Engineer: Which surface of the target does this binder cover? The target is an asymmetrical bis(5'-nucleosyl)-tetraphosphatase from Nitrososphaerota, and the minibinder has 73 residues.

Target: MIEETSAGVVIFRRENSKILFLLLNYPSGHWDFVKGKMEEGETTHQTAIRETREETGITDIVFLDDFEEWIKYNFQYHGELVNKKVVFFLAETKTEQVIISHEHLDYIWADYETAMEKTTFDNAKSILTKSKELLGKTLQL

Starting binder: DRVFIYVTMSDGEAEEFRRDNPRLWRQVKRIEPLPDGVTLVWVRRGRPRLIDDIIMISALLGYTVDVYEVPDQ

In silico complex, binder last:
Amino acid sequence: MIEETSAGVVIFRRENSKILFLLLNYPSGHWDFVKGKMEEGETTHQTAIRETREETGITDIVFLDDFEEWIKYNFQYHGELVNKKVVFFLAETKTEQVIISHEHLDYIWADYETAMEKTTFDNAKSILTKSKELLGKTLQL
Amino acid sequence: DRVFIYVTMSDGEAEEFRRDNPRLWRQVKRIEPLPDGVTLVWVRRGRPRLIDDIIMISALLGYTVDVYEVPDQ
């Protein structure tokens, strides 16, 4: 069994009293968060920071505590089972300007309702819901 | 550029994948149906995010996903 880990991050910014989430349009046409494979020697936080810089140009993310959401799935590589895990963190940026890599088709800063509409897969919608729940506890309550 | 990764799917899975993911399907290098009801989906190694998308979408749909990396020959 092979273990493979990727890390991603739900990035948000504050615009006045509104919370806006960053979504990227992936080559498949789906909308999702920043994510990518861990490189040798990285922690999952370091991966999330590096992928954010590479995919968006954003360099000032600050992670919120107590947010760690996992997606898991399996596939086979040369007939050997790969246990794939993707961890998502939640982080704030003060940067509005996004410079997407040529690997992505587009980006959007979206409020929660628009972000829920745009995200394609149920796991991304679940992660977004949990992000809003934590932000409600942290910022509003 | 000359090293390929392929993903195996049943013919039915490949048809369903093509129907539901037309943008992704247009980006693969080659689609090769085999006589035994298996389809090979060939992708250039230099497209790691496309490869990851194919794998993730297929696995989340419940397909049996086999990935093979073929060296440049």
């Amino acid at each position: 069994m092979i273990e493979e880990t990727s890390a991603g991050v739900v990035i948000f910014r504050r615009e006045n009293s509104k919370i806006l989430f960053l979504l990227l349009n992936y080559p498949s046409g789906h909308w999702d968060f920043v994510k990518g494979k861990m490189e040798e020697g990285e922690t999952t936080h370091q991966t999330a920071i590096r992928e954010t810089r590479e995919e968006t140009g954003i360099t000032d993310i600050v992670f919120l505590d107590d947010f760690e959401e996992w997606i898991k799935y399996n596939f086979q590589y040369h007939g050997e089972l790969v246990n794939k895990k993707v961890v998502f963190f939640l982080a704030e940026t003060k940067t509005e300007q996004v410079i997407i890599s040529h690997e992505h088709l587009d980006y959007i800063w979206a409020d929660y309702e628009t972000a829920m509409e745009k995200t394609t897969f149920d796991n991304a919608k679940s992660i977004l819901t949990k992000s809003k729940e934590l932000l409600g506890k942290t910022l509003q309550l | 550029d000359r090293v390929f990764i392929y993903v195996t799917m049943s013919d039915g899975e490949a048809e369903e994948f093509r129907r539901d993911n037309p943008r992704l399907w247009r980006q693969v290098k080659r689609i090769e149906p085999l006589p035994d009801g298996v389809t090979l989906v060939w992708v250039r190694r230099g497209r790691p995010r496309l490869i990851d998308d194919i794998i993730m979408i297929s696995a989340l749909l419940g397909y049996t996903v086999d990935v093979y990396e073929v060296p440049d020959q």

Analyst: It covers an exposed strand carrying the target's Y73, F75 and Y77, the neighboring F121, a turn at P27 and S28, and a charged patch including K37, E51, E55 and E103. Binder helix 3 lies across this surface, strand 4 pairs with the target strand, and helix 2 meets the turn. All structures and outcomes here are computed, with no experiment behind them.

Engineer: The starting binder is our baseline until a candidate beats it. What about R49Q with M56E in helix 3? R49 forms salt bridges with target E51, E55 and E103, while M56 rests on target Y73 and F121.

Analyst: The pair is predicted to be harmless, but no better. Q49 hydrogen-bonds to target E55 and E103. E56 pairs with target K35 but sits near the like-charged D32, and binder R47 picks up target E103. New polar contacts may offset those lost.

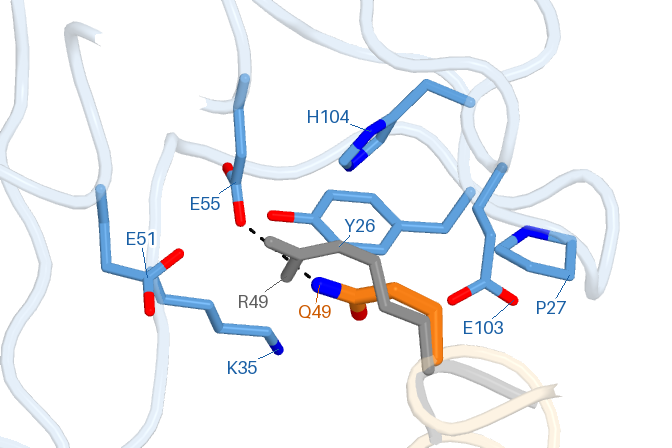
R49Q near target E51, E55 and E103, with the old side chain gray, the new one orange and target residues blue. In every panel, a dashed line is a polar contact in that particular model; the text follows the consensus of the predictions, so the two can differ.

Engineer: And L60H? That helix 3 leucine lies against target Y73.

Analyst: It comes out level in the prediction. H60 leans on target F121 instead, apparently trading one aromatic neighbor for another.

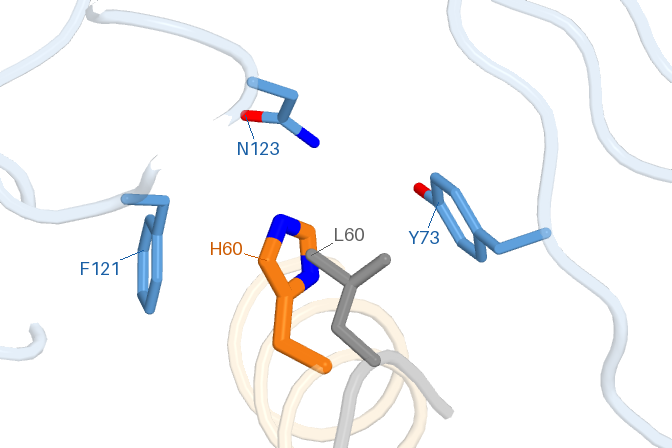
L60H with target Y73, F121 and N123.

Engineer: In strand 4, V67 touches target F75 and Y77 and makes backbone hydrogen bonds with Q76 and H78. How does V67F fare?

Analyst: The calculation neither favors nor disfavors it. F67 loses target F75 but keeps Y77 and the backbone pairing, which may matter more than side-chain size here.

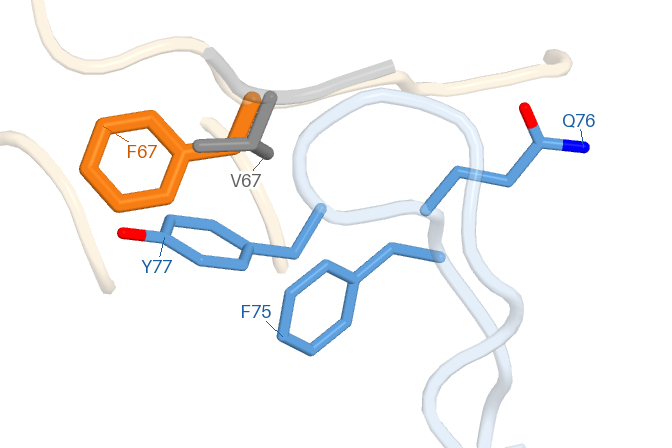
V67F beside target F75, Q76 and Y77.

Engineer: What about Q27R in helix 2? The glutamine hydrogen-bonds to the backbone of target P27.

Analyst: This is computed to be neutral. Arginine preserves that bond and adds contact with target P27 and L105, without evident benefit.

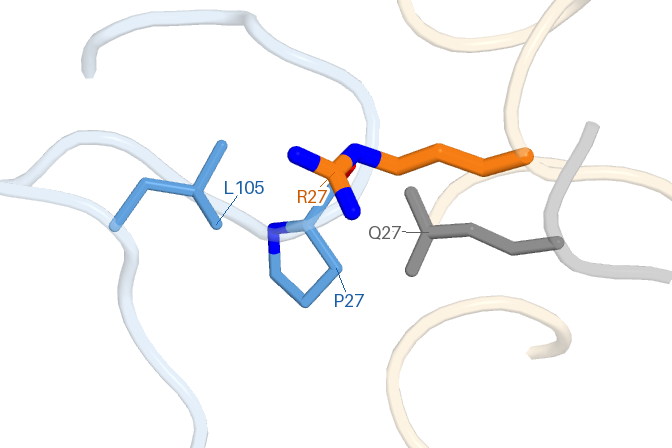
Q27R with target P27 and L105.

Engineer: A59 in helix 3 sits against target Y73. What happens with A59Q?

Analyst: It comes out behind in the prediction. Q59 still touches target Y73 and gains a hydrogen bond to the N74 backbone, so the contacts don't explain the loss. Perhaps a long polar side chain is costly where helix and strand meet.

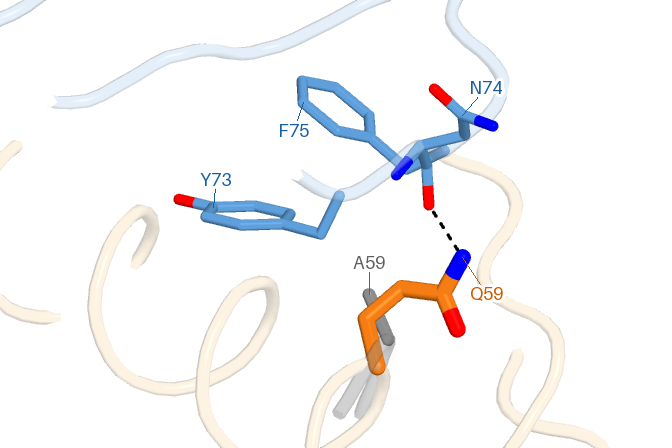
A59Q beside target Y73, N74 and F75.

Engineer: Consider D53P with E69L. D53 in helix 3 hydrogen-bonds to the backbone of target S28. E69 in strand 4 touches target Y77 and hydrogen-bonds to it and to H78.

Analyst: The pair is strongly disfavored by the calculation, and the binder cannot be placed reliably. Proline lacks a backbone NH and could disrupt the helix, but this candidate doesn't separate the two mutations.

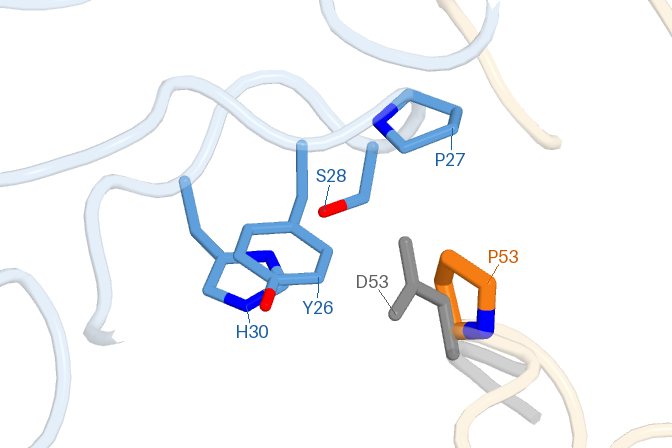
D53P laid onto the baseline's pose, near target Y26, P27, S28 and H30.

Engineer: And V65A? This strand 4 valine contacts target F75 and pairs with the Q76 backbone.

Analyst: It is predicted to be harmless. A65 gives up target F75, and binder E69 loses its hydrogen bond to target Y77. The backbone bond to target Q76 survives, which may be enough.

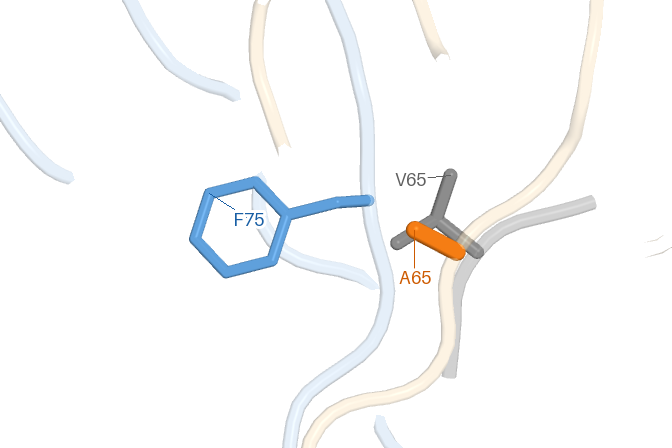
V65A next to target F75.

Engineer: I55 also rests on target F75, from helix 3. What does I55Y do?

Analyst: It is computed to be highly unfavorable, leaving no trustworthy arrangement of the complex. A bulky, rigid ring may not fit against the target strand.

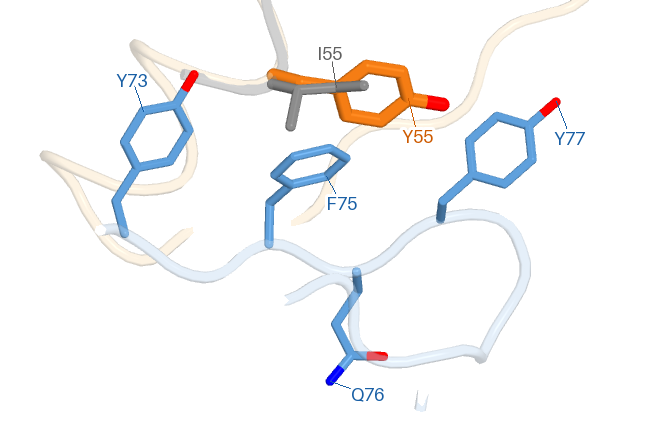
I55Y with target Y73, F75, Q76 and Y77.

Engineer: How about L24V in helix 2, where leucine touches target S28?

Analyst: This candidate comes out ahead in the prediction and becomes the baseline. V24 still touches target S28. Binder P48 now meets target E103, and binder R49 gains target P27 while swapping its E103 salt bridge for a backbone hydrogen bond. The smaller side chain may let the binder settle differently.

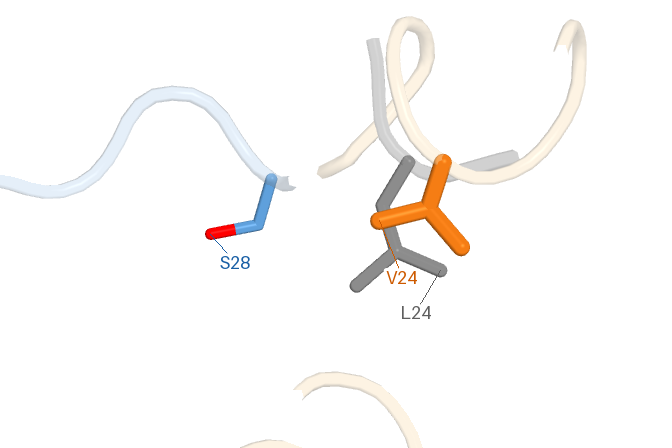
L24V next to target S28.

Engineer: What about P48R with M56Q, both in helix 3? P48 lies against target E103, and M56 against target H30, Y73 and F121.

Analyst: Together they come out even in the prediction, so the baseline stays. R48 only grazes target E103. Q56 keeps target Y73 and hydrogen-bonds to K35, possibly compensating for lost nonpolar contact.

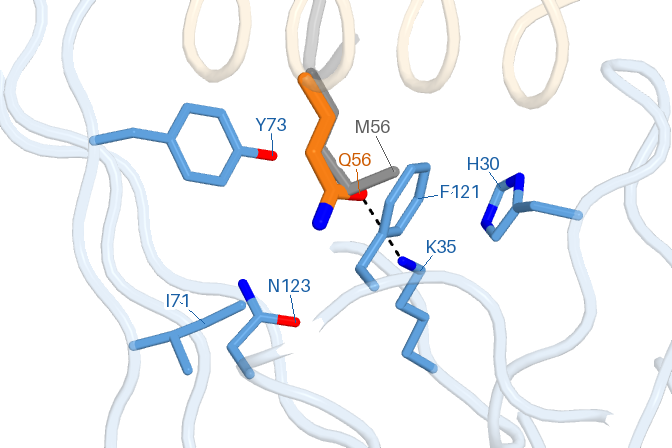
M56Q among target H30, K35, I71, Y73, F121 and N123.

Engineer: And P48K alone, replacing that proline beside target E103?

Analyst: The calculation shows no preference. K48 finds no lasting partner on the target, suggesting that the proline's contact is dispensable and that a nearby acid doesn't guarantee a salt bridge.

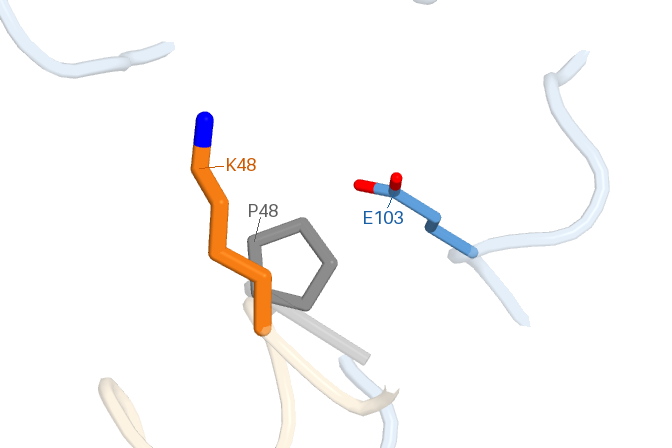
P48K with target E103.

Engineer: Take D53Y with V67Q. D53 hydrogen-bonds to both backbone and side chain of target S28. V67 lies on target F75 and Y77 while pairing with the strand.

Analyst: The combination is predicted to be very harmful, and no dependable binding arrangement emerges. Tyrosine could crowd the turn, or glutamine could suit the aromatic surface poorly. Either or both may be responsible.

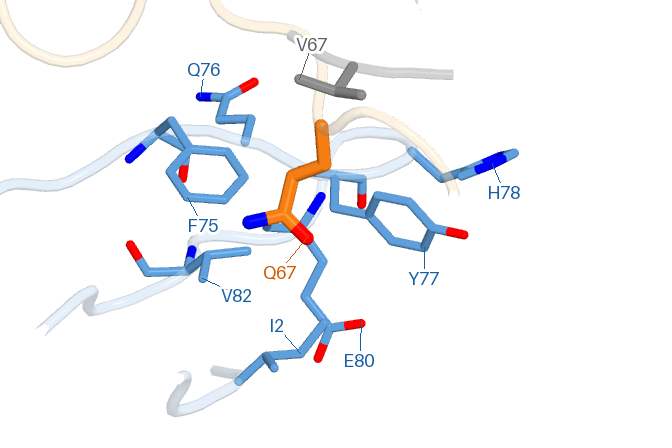
V67Q laid onto the baseline's pose, near target F75, Q76, Y77 and H78.

Engineer: L50 in helix 3 leans on target P27 in this baseline. What of L50V?

Analyst: It comes out far behind in the prediction. V50 scarcely reaches target P27, and neighboring contacts shift: binder P48 leaves target E103, while binder R49 regains its salt bridge there but loses the backbone bond. Valine is shorter and less suited to helices, and either trait could unsettle this region.

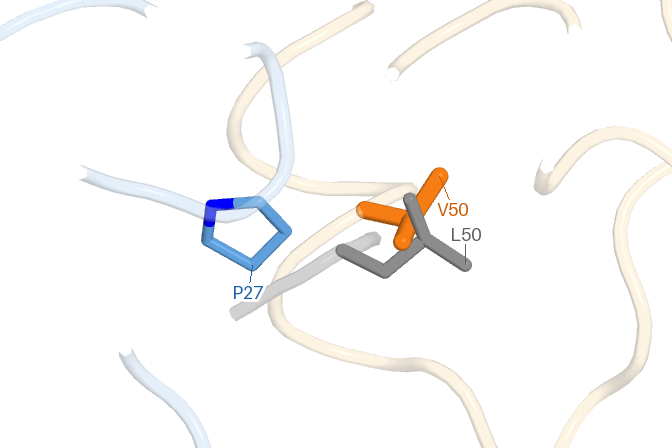
L50V next to target P27.

Engineer: What about E69V? The glutamate touches target Y77 and hydrogen-bonds to it, while its backbone bonds to target H78.

Analyst: It is favored by the calculation, and the baseline now carries L24V and E69V. V69 loses the hydrogen bond to target Y77 but keeps the other contacts. Elsewhere, binder R49 recovers its salt bridge with target E103, and binder R23 replaces Q27 in bonding to target P27. Valine suits strands and offers the tyrosine a nonpolar face, which may explain the gain. The earlier leucine came with D53P, so it is no clean comparison.

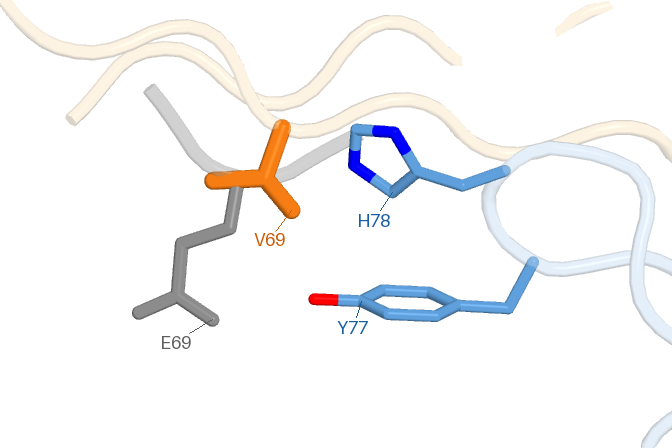
E69V beside target Y77 and H78.

Engineer: And D53S by itself? D53 now touches target Y26, S28 and H30, with hydrogen bonds to S28.

Analyst: It is predicted to be harmless. S53 only brushes target Y26 and S28, so the aspartate's hydrogen bonds appear dispensable, at least with a small replacement.

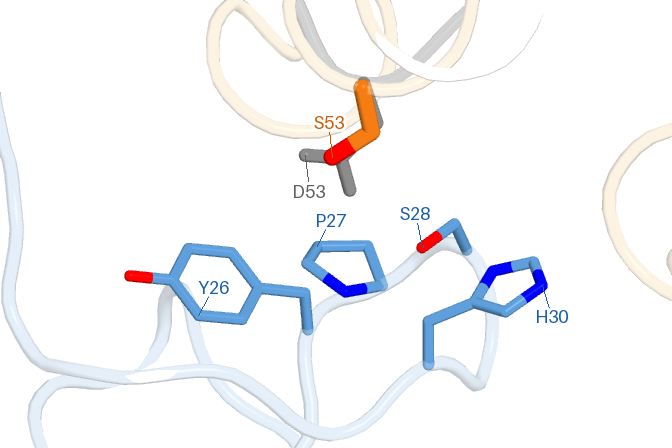
D53S with target Y26, P27, S28 and H30.

Engineer: Then what about D53E with I55A, changing both the aspartate at target S28 and the isoleucine on target F75?

Analyst: That pair is computed to be unfavorable. E53 keeps the hydrogen bonds to target S28 but loses H30, while A55 leaves target F75 and hardly reaches Y73. Lost packing at position 55 is a plausible cause, though neither mutation is isolated.

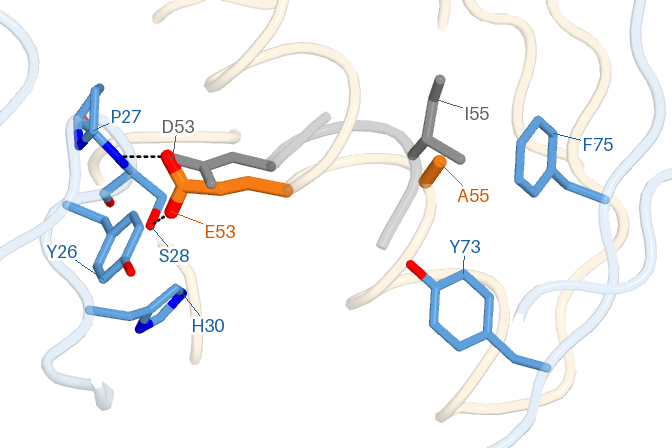
D53E and I55A with target Y26, S28, H30, Y73 and F75.

Engineer: R47, in a binder loop, just skims target P27. How does R47V do?

Analyst: It comes out level in the prediction. V47 makes no sustained target contact, and there was probably little to lose.

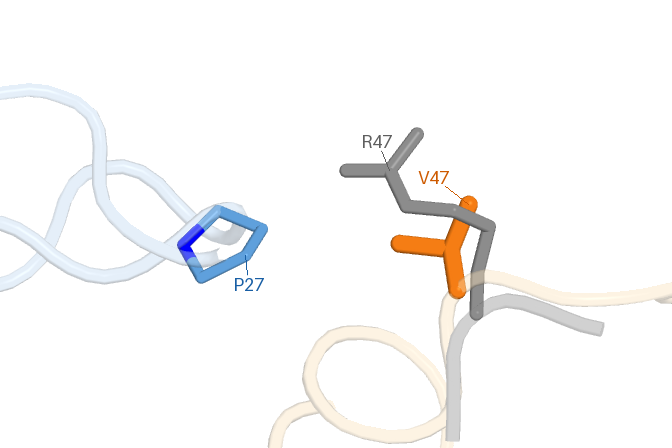
R47V with target P27.

Engineer: Consider R23V with R44I. R23 in helix 2 hydrogen-bonds to the backbone of target P27 and touches S28 and L105. R44 in strand 3 has no regular target partner.

Analyst: The pair is predicted to be helpful and joins the baseline. V23 retains only target S28, and I44 stays off the interface, so contacts don't account for the gain. Isoleucine might stabilize the binder's strand, but neither mutation can take the credit alone.

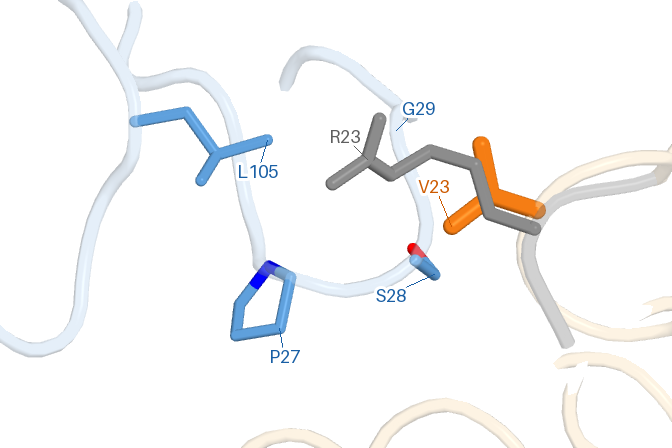
R23V near target P27, S28, G29 and L105.

Engineer: What about I55F, replacing the isoleucine against target F75?

Analyst: It is heavily disfavored by the calculation. F55 still touches target F75, but binder V65 loses that contact and its backbone bond to target Q76, and binder D66 loses Q76 too. The ring seems to pry the strands apart. Tyrosine's result also points to bulk, while the alanine pair hints that too little is costly as well.

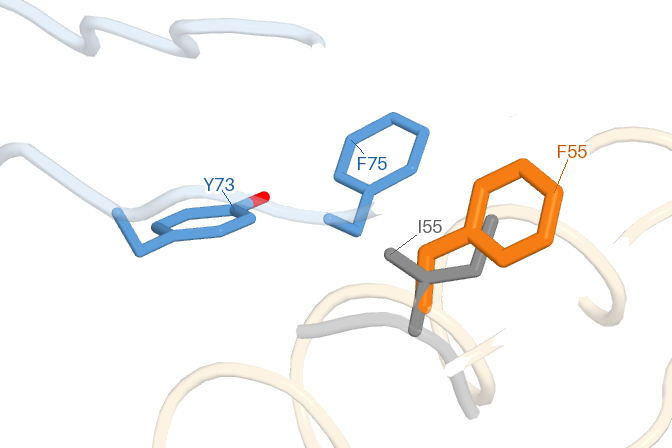
I55F beside target Y73 and F75.

Engineer: Which design is best overall?

Analyst: The one carrying R23V, L24V, R44I and E69V. It comes out far ahead of the start in the prediction, with a confidently modelled interface.

Its sequence is: DRVFIYVTMSDGEAEEFRRDNPVVWRQVKRIEPLPDGVTLVWVIRGRPRLIDDIIMISALLGYTVDVYVVPDQ

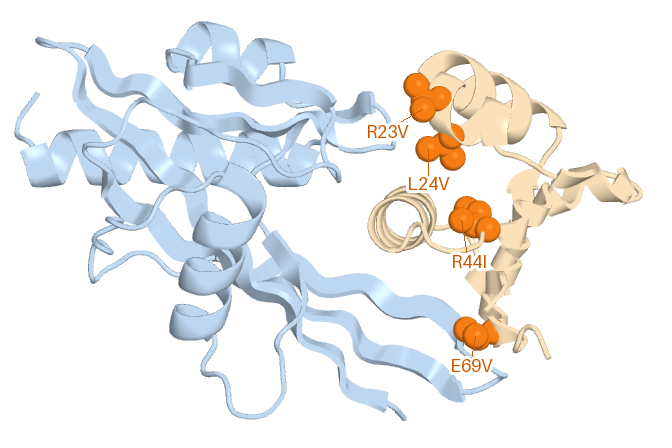
The whole final complex, with the target pale blue, the binder pale orange and side chains that differ from the start as orange spheres.

Engineer: So what does this target want from a binder?

Analyst: The predictions favor backbone pairing from binder positions 65, 67 and 69 to target Q76 and H78, with valine at 69 against target Y77. Alanine at 65 or phenylalanine at 67 is tolerated. In helix 3, they favor isoleucine at 55 against target F75, a small alanine at 59 against Y73, and leucine at 50 against P27. Valine at 24 suits the target's S28 turn, and valine at 23 is favored together with isoleucine at 44.

Binder R49 and D52 complement the target's acidic patch and K37, although glutamine at 49 is tolerated alongside M56E, and D52 is untested. Positions 47, 48, 56 and 60 show some latitude, and 53 accepts serine. The calculation argues against aromatic rings at 55, valine at 50 and glutamine at 59, and casts suspicion on proline or tyrosine at 53, each seen only with another mutation. Overall, it favors side chains that fit and preserve the strand pairing over ones that simply add contacts.